Substitutions in a minibinder against a Parcubacteria nucleotidyl transferase domain

The target is a polymerase nucleotidyl transferase domain-containing protein from the Parcubacteria group.

Target sequence: MIKYTKKFPKHVALSLKEREGLNYFAARLKGDLDNSLIEVKLYGSRARGDARPNSDIDVLVVLKKDSERKKMAVYDRSVETLRKYGVLLSEHIMNEKQYLYEKKLPSLFLQFVEREGISLL

Starting binder sequence: MSEREEREEEERERALFRIRKLAEYAIELLDEYEKADDEEKRREVRKKLYEVRNLIKFLRREGDKDDVSPEVEEALETLEELLEEIDEILQ

In silico complex, binder last:
């Protein structure tokens, strides 16, 4: 059994099982994708700490290149996380070039992700 | 297609995939329950079905608040049909 113990800030709205599922997801992606995996970041109400029960667990995944094979690897681990931990993720996948470009823009989405998000790597 | 329309389509696709993941898991759990041959296994599956029930209810409520596409609405209706089967087990 793989054991991952990313320490989350106390304000995050995650149960123990949800934290374990997120750590599992990030670690398995790192194993699958290695250097192609640029970032895995929890964002949204769970990261802010104002989530309602069962609200979405939003995760940004940034890939060096987002080929279909690599996107399928992310999706496969997301499904595995649901089956193993009962944790339903809402994953958003970007490639690194798009991610870096959009960080420079006044995009509301990435401004919130960068301000409030919690890296799982 | 405008940038707004592209973002809406991406959000729709993510919503549909999330619903599909949950529906497939629910179907697998219902099958496990039917095939279970001891009470401890049934209890374990029932516990997971309870968690799935709560997730389905949440996705339905969020879909009611938003102007979801007809495709997403249809997928949510399929989840609600599974909810009825789950409720029969959890009653």
């Amino acid at each position: 059994m793989i054991k991952y113990t990313k320490k989350f800030p106390k304000h995050v709205a995650l149960s123990l099982k949800e934290r374990e599922g997120l750590n599992y997801f990030a670690a398995r992606l790192k194993g699958d994708l290695d250097n192609s995996l640029i970032e895995v970041k929890l964002y949204g109400s769970r990261a802010r700490g104002d989530a309602r029960p069962n609200s979405d667990i939003d995760v940004l995944v940034v890939l060096k290149k987002d080929s279909e094979r690599k996107k399928m690897a992310v999706y496969d681990r997301s499904v595995e996380t649901l089956r193993k931990y009962g944790v339903l993720l809402s994953e958003h996948i970007m490639n690194e070039k798009q991610y870096l470009y959009e960080k420079k823009l006044p995009s509301l989405f990435l401004q919130f992700v960068e301000r409030e998000g919690i890296s799982l790597l | 297609m405008s940038e707004r329309e592209e973002r809406e389509e991406e959000e729709r696709e993510r919503a549909l995939f999330r619903i599909r993941k949950l529906a497939e898991y629910a179907i697998e759990l219902l099958d496990e329950y039917e095939k279970a041959d001891d009470e401890e296994k049934r209890r374990e599956v029932r516990k997971k079905l309870y968690e799935v029930r709560n997730l389905i209810k949440f996705l339905r409520r969020e879909g009611d608040k938003d102007d979801v596409s007809p495709e997403v609405e249809e997928a949510l209706e399929t989840l609600e049909e599974l909810l009825e089967e789950i409720d029969e087990i959890l009653q």

Every structure here, and every gain, loss or lack of change, is a computational estimate rather than a measurement.

What does Phe17→Ile/Asp37→Lys do to the starting binder, our first baseline?

Prediction: It is expected to hurt. On the binder's first helix, Phe17 lies against target Tyr75 and Glu91, while the smaller, branched Ile reaches only Tyr75. Binder Arg14 also shifts from target His92 toward Asp58 and Ser90. Loop position 37 stays clear of the target, and neither substitution can be blamed individually.

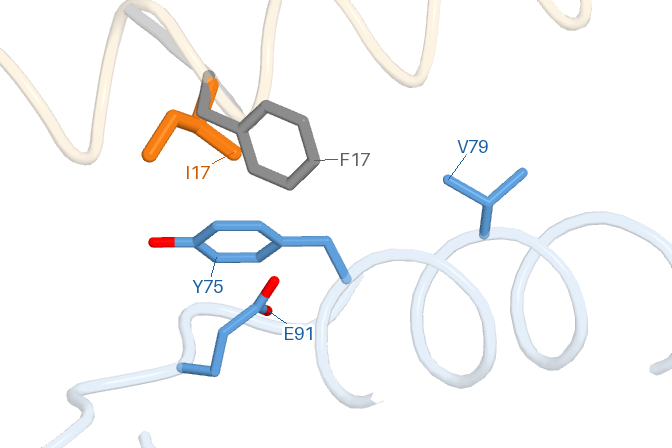
Phe17→Ile beside target Tyr75, Val79 and Glu91, with the old side chain gray, the new one orange and target residues blue. These views use one predicted model apiece and draw its polar contacts as dashes; the discussion ignores those that don't recur across predictions.

How does Glu6→Arg/Arg60→Ile fare?

Prediction: The pair is predicted to be advantageous and becomes the baseline. Glu6, early in the first helix, has no lasting partner, but Arg forms a salt bridge with target Glu102. Matching that negative charge may explain the gain, although position 60, off the interface on the second helix, could also contribute.

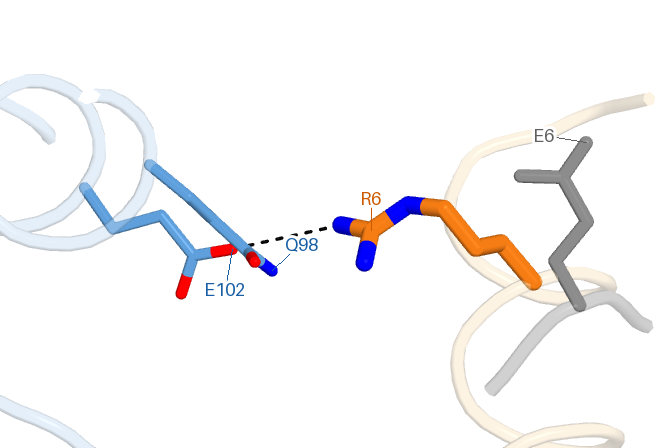
Glu6→Arg with target Gln98 and Glu102.

What follows from Arg6→Lys/Lys21→Ile/Leu22→Trp/Leu59→Glu?

Prediction: This variant is predicted to be severely damaging, and yields no reliable model of the complex. In the baseline, binder Lys21 hydrogen-bonds to target Ser78 and the Leu89 backbone and pairs with Glu91, none of which an Ile side chain can do. Trp22 also adds bulk near target Leu82 and Leu88, and Glu59 puts an acid near target Asp56. Any of these could be responsible.

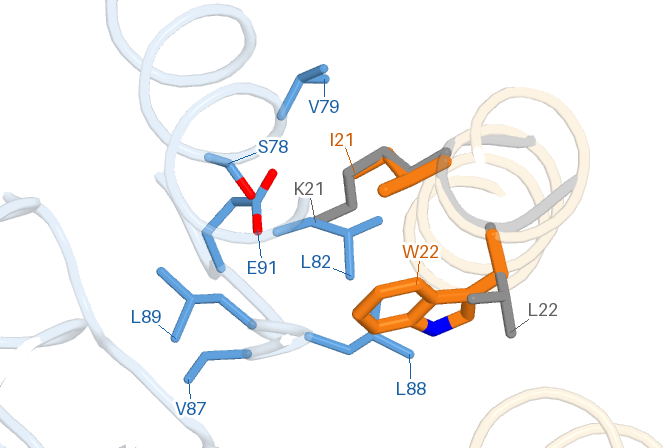
Lys21→Ile and Leu22→Trp laid onto the baseline pose, with target Ser78, Val79, Leu82, Leu88, Leu89 and Glu91.

What about Phe17→Met/Glu24→Gly/Leu55→Ala/Phe58→Ala?

Prediction: Together they are expected to hurt badly. On the second helix, Ala55 loses Leu55's contact with target Leu88, and Ala58 keeps target Asn54 but not Ser55. Met17 retains only target Tyr75. Glu24 has no stable partner here, but glycine may weaken its helix. The individual effects cannot be separated.

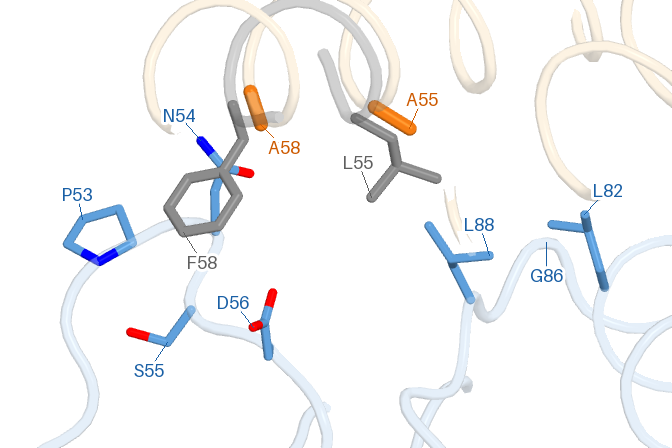
Phe58→Ala and Leu55→Ala near target Asn54, Ser55, Asp56 and Leu88.

What is the effect of Glu3→Ala/Glu10→Gln/Leu55→Val/Leu59→Phe?

Prediction: The combination is predicted to be harmful. Positions 3 and 10 have little or no target contact to lose. Phe59 gains a hold on target Leu88, but the shorter Val55 only grazes it and binder Arg18 leaves it. Perhaps packing from position 59 cannot make up for those losses.

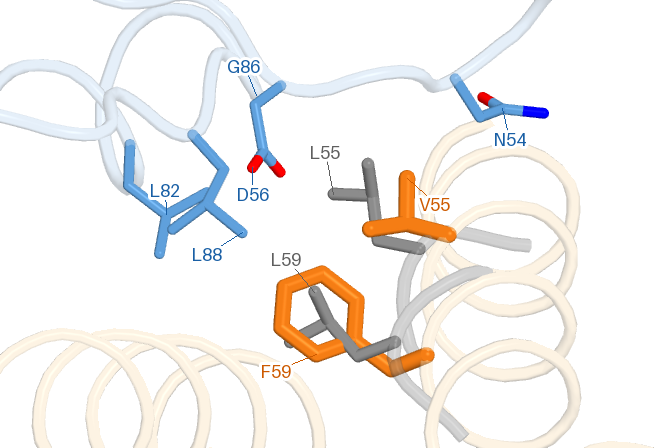
Leu55→Val and Leu59→Phe with target Asn54, Asp56, Leu82, Gly86 and Leu88.

Does Arg20→Leu make a difference?

Prediction: It is predicted to be tolerated, with no clear change, so the baseline stays. Neither side chain engages the target consistently, which probably explains the indifference.

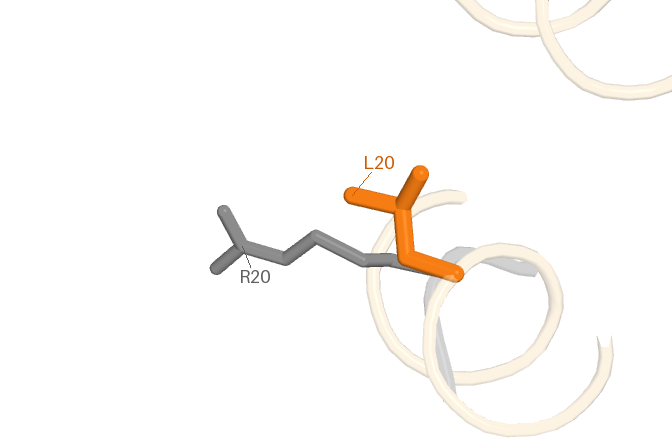
Arg20→Leu, with no target residue near enough to draw.

What happens with Lys21→Leu alone?

Prediction: The substitution is predicted to be very damaging. Leu rests against target Val79 and Leu82, but the hydrogen bonds to Ser78 and Leu89 and the salt bridge to Glu91 disappear. Binder Arg18 also loses its hydrogen bond to target Ser90. The site seems to need both parts of lysine: a carbon chain for the hydrophobic surface and a charged tip for the polar groups beyond.

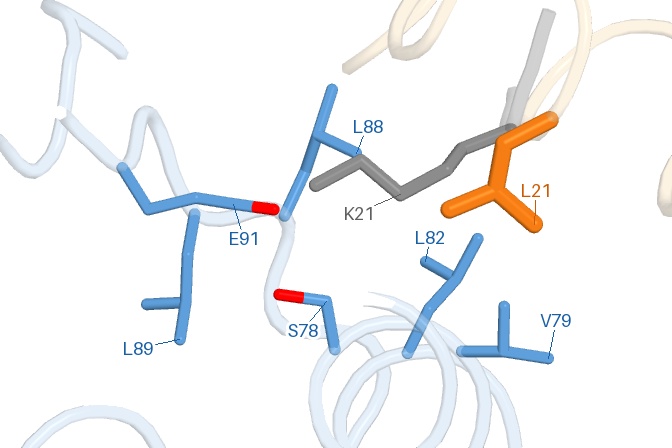
Lys21→Leu among target Ser78, Val79, Leu82, Leu88, Leu89 and Glu91.

And with Tyr25→Met?

Prediction: Met is expected to hurt considerably. It touches target Leu82 and Arg83 just as Tyr does, while binder Leu55 slips off target Leu88. A broad, rigid ring may cover this spot better than a flexible chain, but the contacts alone do not explain so large a drop.

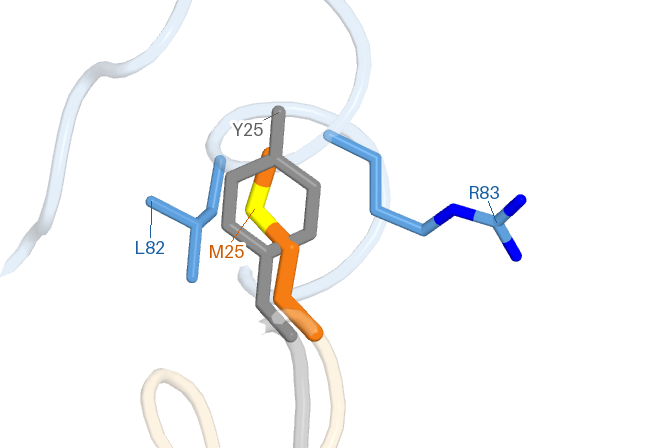
Tyr25→Met against target Leu82 and Arg83.

How does Lys65→Arg compare?

Prediction: This one is predicted to be harmless, without a clear benefit, and is not kept. Lys65, on the second helix, sits near the similarly charged target Arg52, whereas Arg65 settles on no partner. That repulsion apparently matters little.

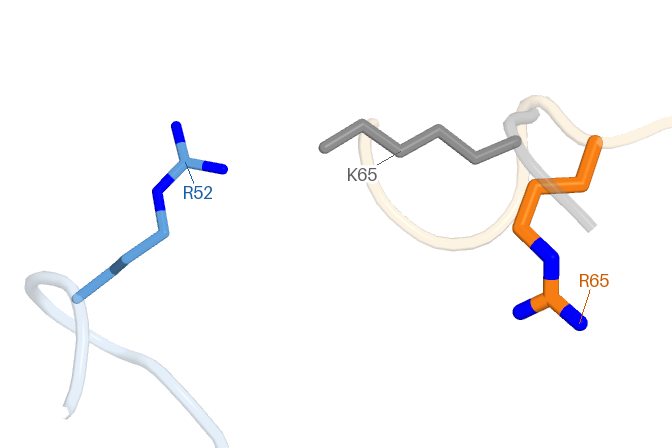
Lys65→Arg with target Arg52.

What comes of Phe17→Met/Ile19→Ala/Phe58→Ala/Asp66→Met?

Prediction: The set is expected to help, and all four substitutions carry forward. Met17 keeps target Tyr75 but not Glu91, Ala58 gives up target Asn54 and Ser55, and positions 19 and 66 remain off the interface. The gain may arise elsewhere, since binder Glu3, Arg7 and Leu22 now reach target Ser107, Phe109 and Leu88, respectively. Met17 and Ala58 also appeared in the variant with Gly24 and Ala55, which now look the likelier causes of that loss.

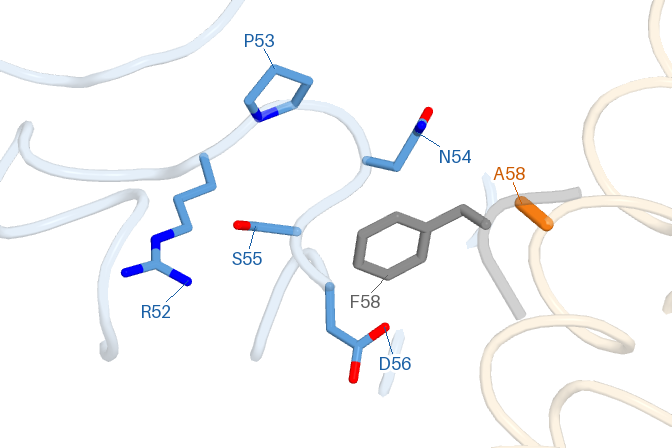
Phe58→Ala beside the target stretch from Arg52 to Asp56.

What does Met17→Glu/Arg18→Leu/Lys21→Glu/Glu24→Arg do?

Prediction: It is predicted to be highly harmful, leaving no trustworthy binding arrangement. In this baseline, binder Arg18, Lys21 and Glu24 form salt bridges with target Asp56, Glu91 and Arg83, respectively. The variant removes the first charge, reverses the other two and replaces the Met lying on target Tyr75 with an acid. Electrostatic mismatch is a plausible cause.

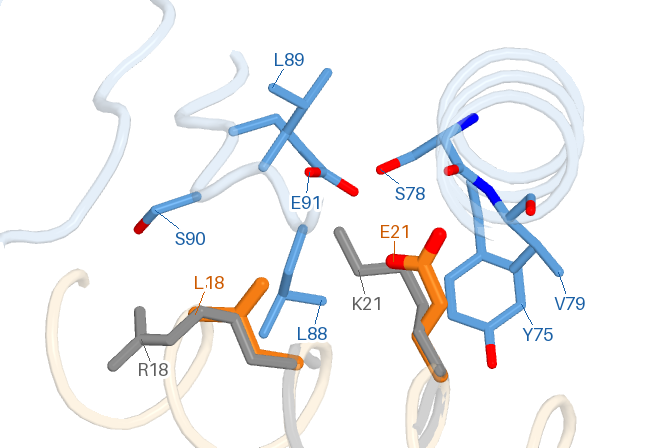
Lys21→Glu and Arg18→Leu laid onto the baseline pose, with target Tyr75, Ser78, Leu88, Ser90 and Glu91.

Where does Glu3→Phe/Met17→Tyr lead?

Prediction: A large loss is expected. Phe3 trades a hydrogen bond to target Ser107 for packing against Glu102, Leu105 and Ser107, and Tyr17 still meets target Tyr75. However, binder Arg18 and Leu22 leave target Leu88, and binder Glu24 loses its salt bridge. The new rings may shift the helix at the expense of its central contacts.

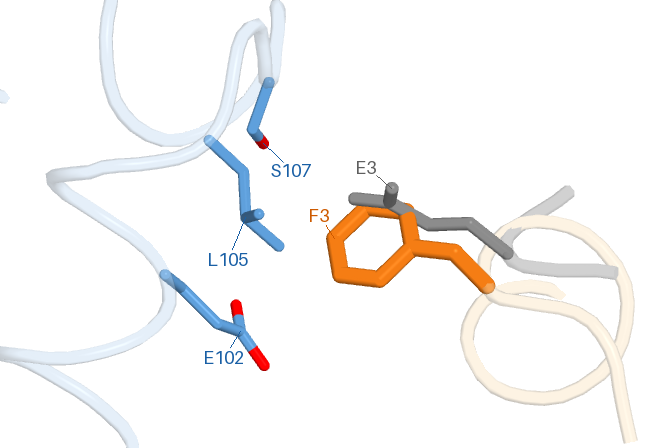
Glu3→Phe with target Glu102, Leu105 and Ser107, the old binder laid onto the new pose.

What is the outcome of Leu55→Phe?

Prediction: Phe is predicted to be helpful and joins the baseline. Leu touches target Leu88, while the larger ring spans both Leu82 and Leu88. Fuller cover of this hydrophobic patch seems to outweigh small losses on the first helix, including Met17's contact with target Tyr75 and Lys21's with target Leu88.

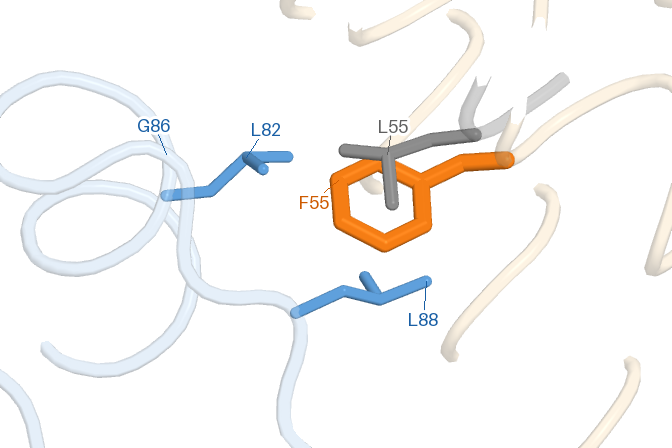
Leu55→Phe with target Leu82, Gly86 and Leu88.

How about Leu22→Ile?

Prediction: The swap is expected to hurt. Ile adds target Leu82 to the existing Leu88 contact, but binder Phe55 loses Leu82. The two side chains may compete for that surface, and isoleucine's branch near the backbone generally suits a helix less well.

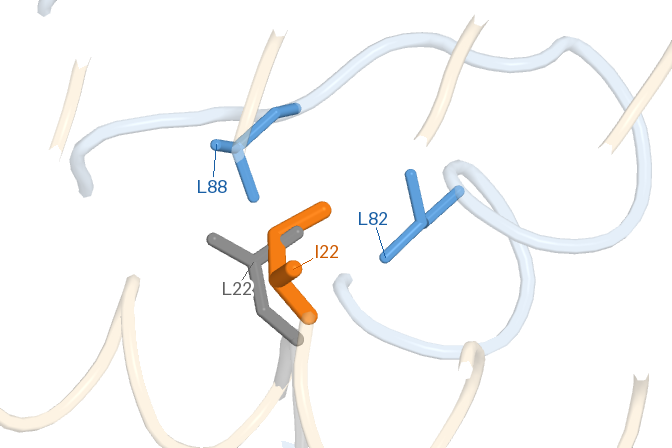
Leu22→Ile next to target Leu82 and Leu88.

What results from Arg18→Gln/Glu24→Gly/Tyr25→Phe/Phe55→Met?

Prediction: These substitutions are predicted to be strongly damaging. Gln18 reduces the salt bridge with target Asp56 to a hydrogen bond, Gly24 abandons target Tyr75 and Arg83, and Met55 only brushes the leucine patch. Phe25 preserves its packing on target Leu82 and Arg83. Several losses probably add up.

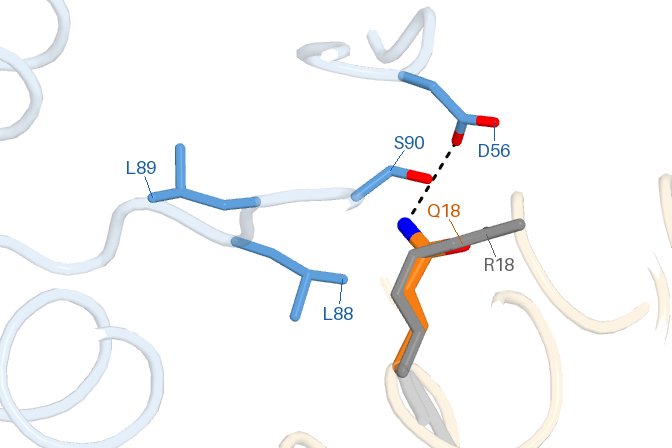
Arg18→Gln with target Asp56, Leu88, Leu89 and Ser90.

How does the binder respond to Arg14→Phe/Arg18→Ile/Lys21→Trp/Phe55→Val?

Prediction: The variant is expected to hurt severely, and its placement on the target is uncertain. Hydrophobic residues replace three positive side chains facing target Asp56, Glu91 and His92, while Val shortens the reach toward the leucine patch. This likely leaves the target's acids without partners.

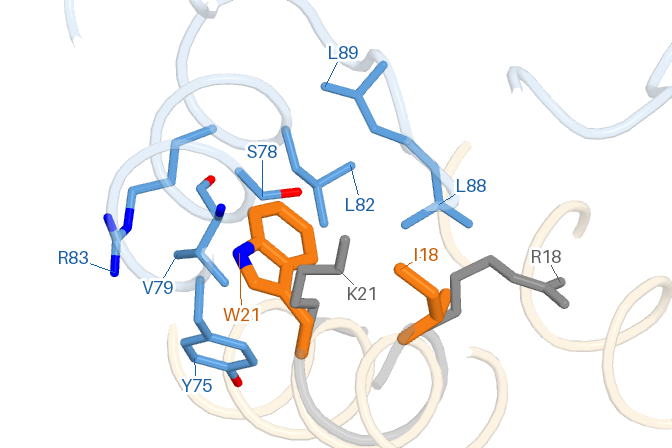
Lys21→Trp and Arg18→Ile laid onto the baseline pose, with target Tyr75, Ser78, Val79, Leu82, Arg83, Leu88 and Leu89.

What does Arg18→Gln do by itself?

Prediction: It is predicted to be harmful. Gln still lies against target Leu88 and Ser90 and hydrogen-bonds to the Leu89 backbone, but it cannot form the salt bridge with Asp56. Binder Arg14 takes over that bridge while leaving target Glu91, apparently an incomplete repair.

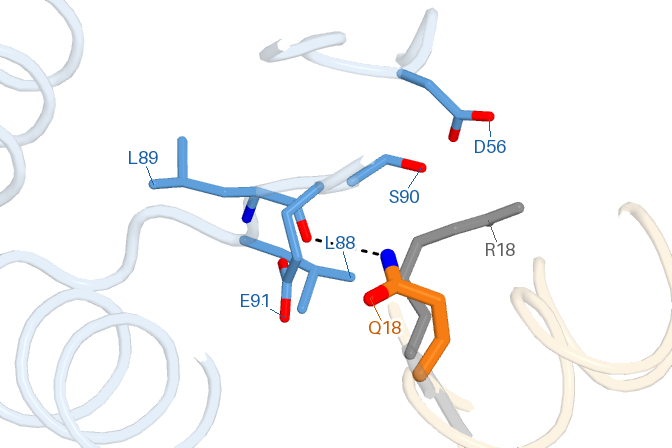
Arg18→Gln among target Asp56, Leu88, Leu89, Ser90 and Glu91.

The best design combines Glu6→Arg/Phe17→Met/Ile19→Ala/Leu55→Phe/Phe58→Ala/Arg60→Ile/Asp66→Met. It is predicted to be far better than the start, with a confidently modelled interface.

Final binder sequence: MSERERREEEERERALMRARKLAEYAIELLDEYEKADDEEKRREVRKKLYEVRNFIKALIREGDKMDVSPEVEEALETLEELLEEIDEILQ

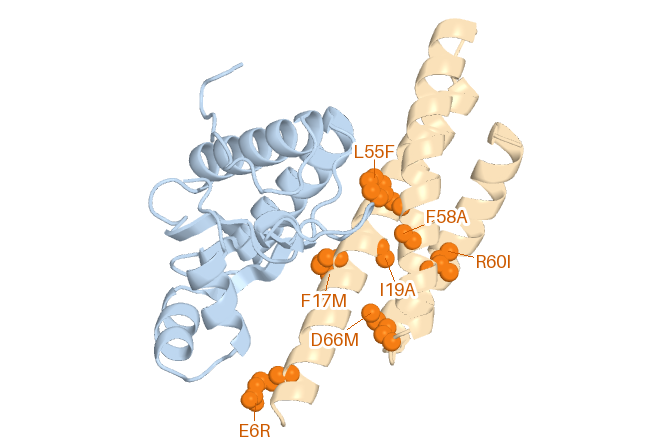
The final complex, with the target pale blue, the binder pale orange and side chains that differ from the start as orange spheres.

The predictions favor a binder whose first helix matches the target's charges: Lys21 reaching target Ser78, the Leu89 backbone and Glu91, and Arg18 paired with target Asp56. Binder Glu24 and Glu28 meet target Arg83, and binder Arg14 lies along target Glu91 and His92, though none of these three is tested alone. Around target Leu82 and Leu88, the models prefer Tyr over Met at binder position 25, Leu over Ile at 22, and Phe over Leu at 55. They disfavor removing the positive charge at 18 or 21, and variants with Gly24 or a small residue at 55 also fare poorly, though always alongside other substitutions. Extra hydrophobic contact is not expected to help when it comes at the cost of these central interactions.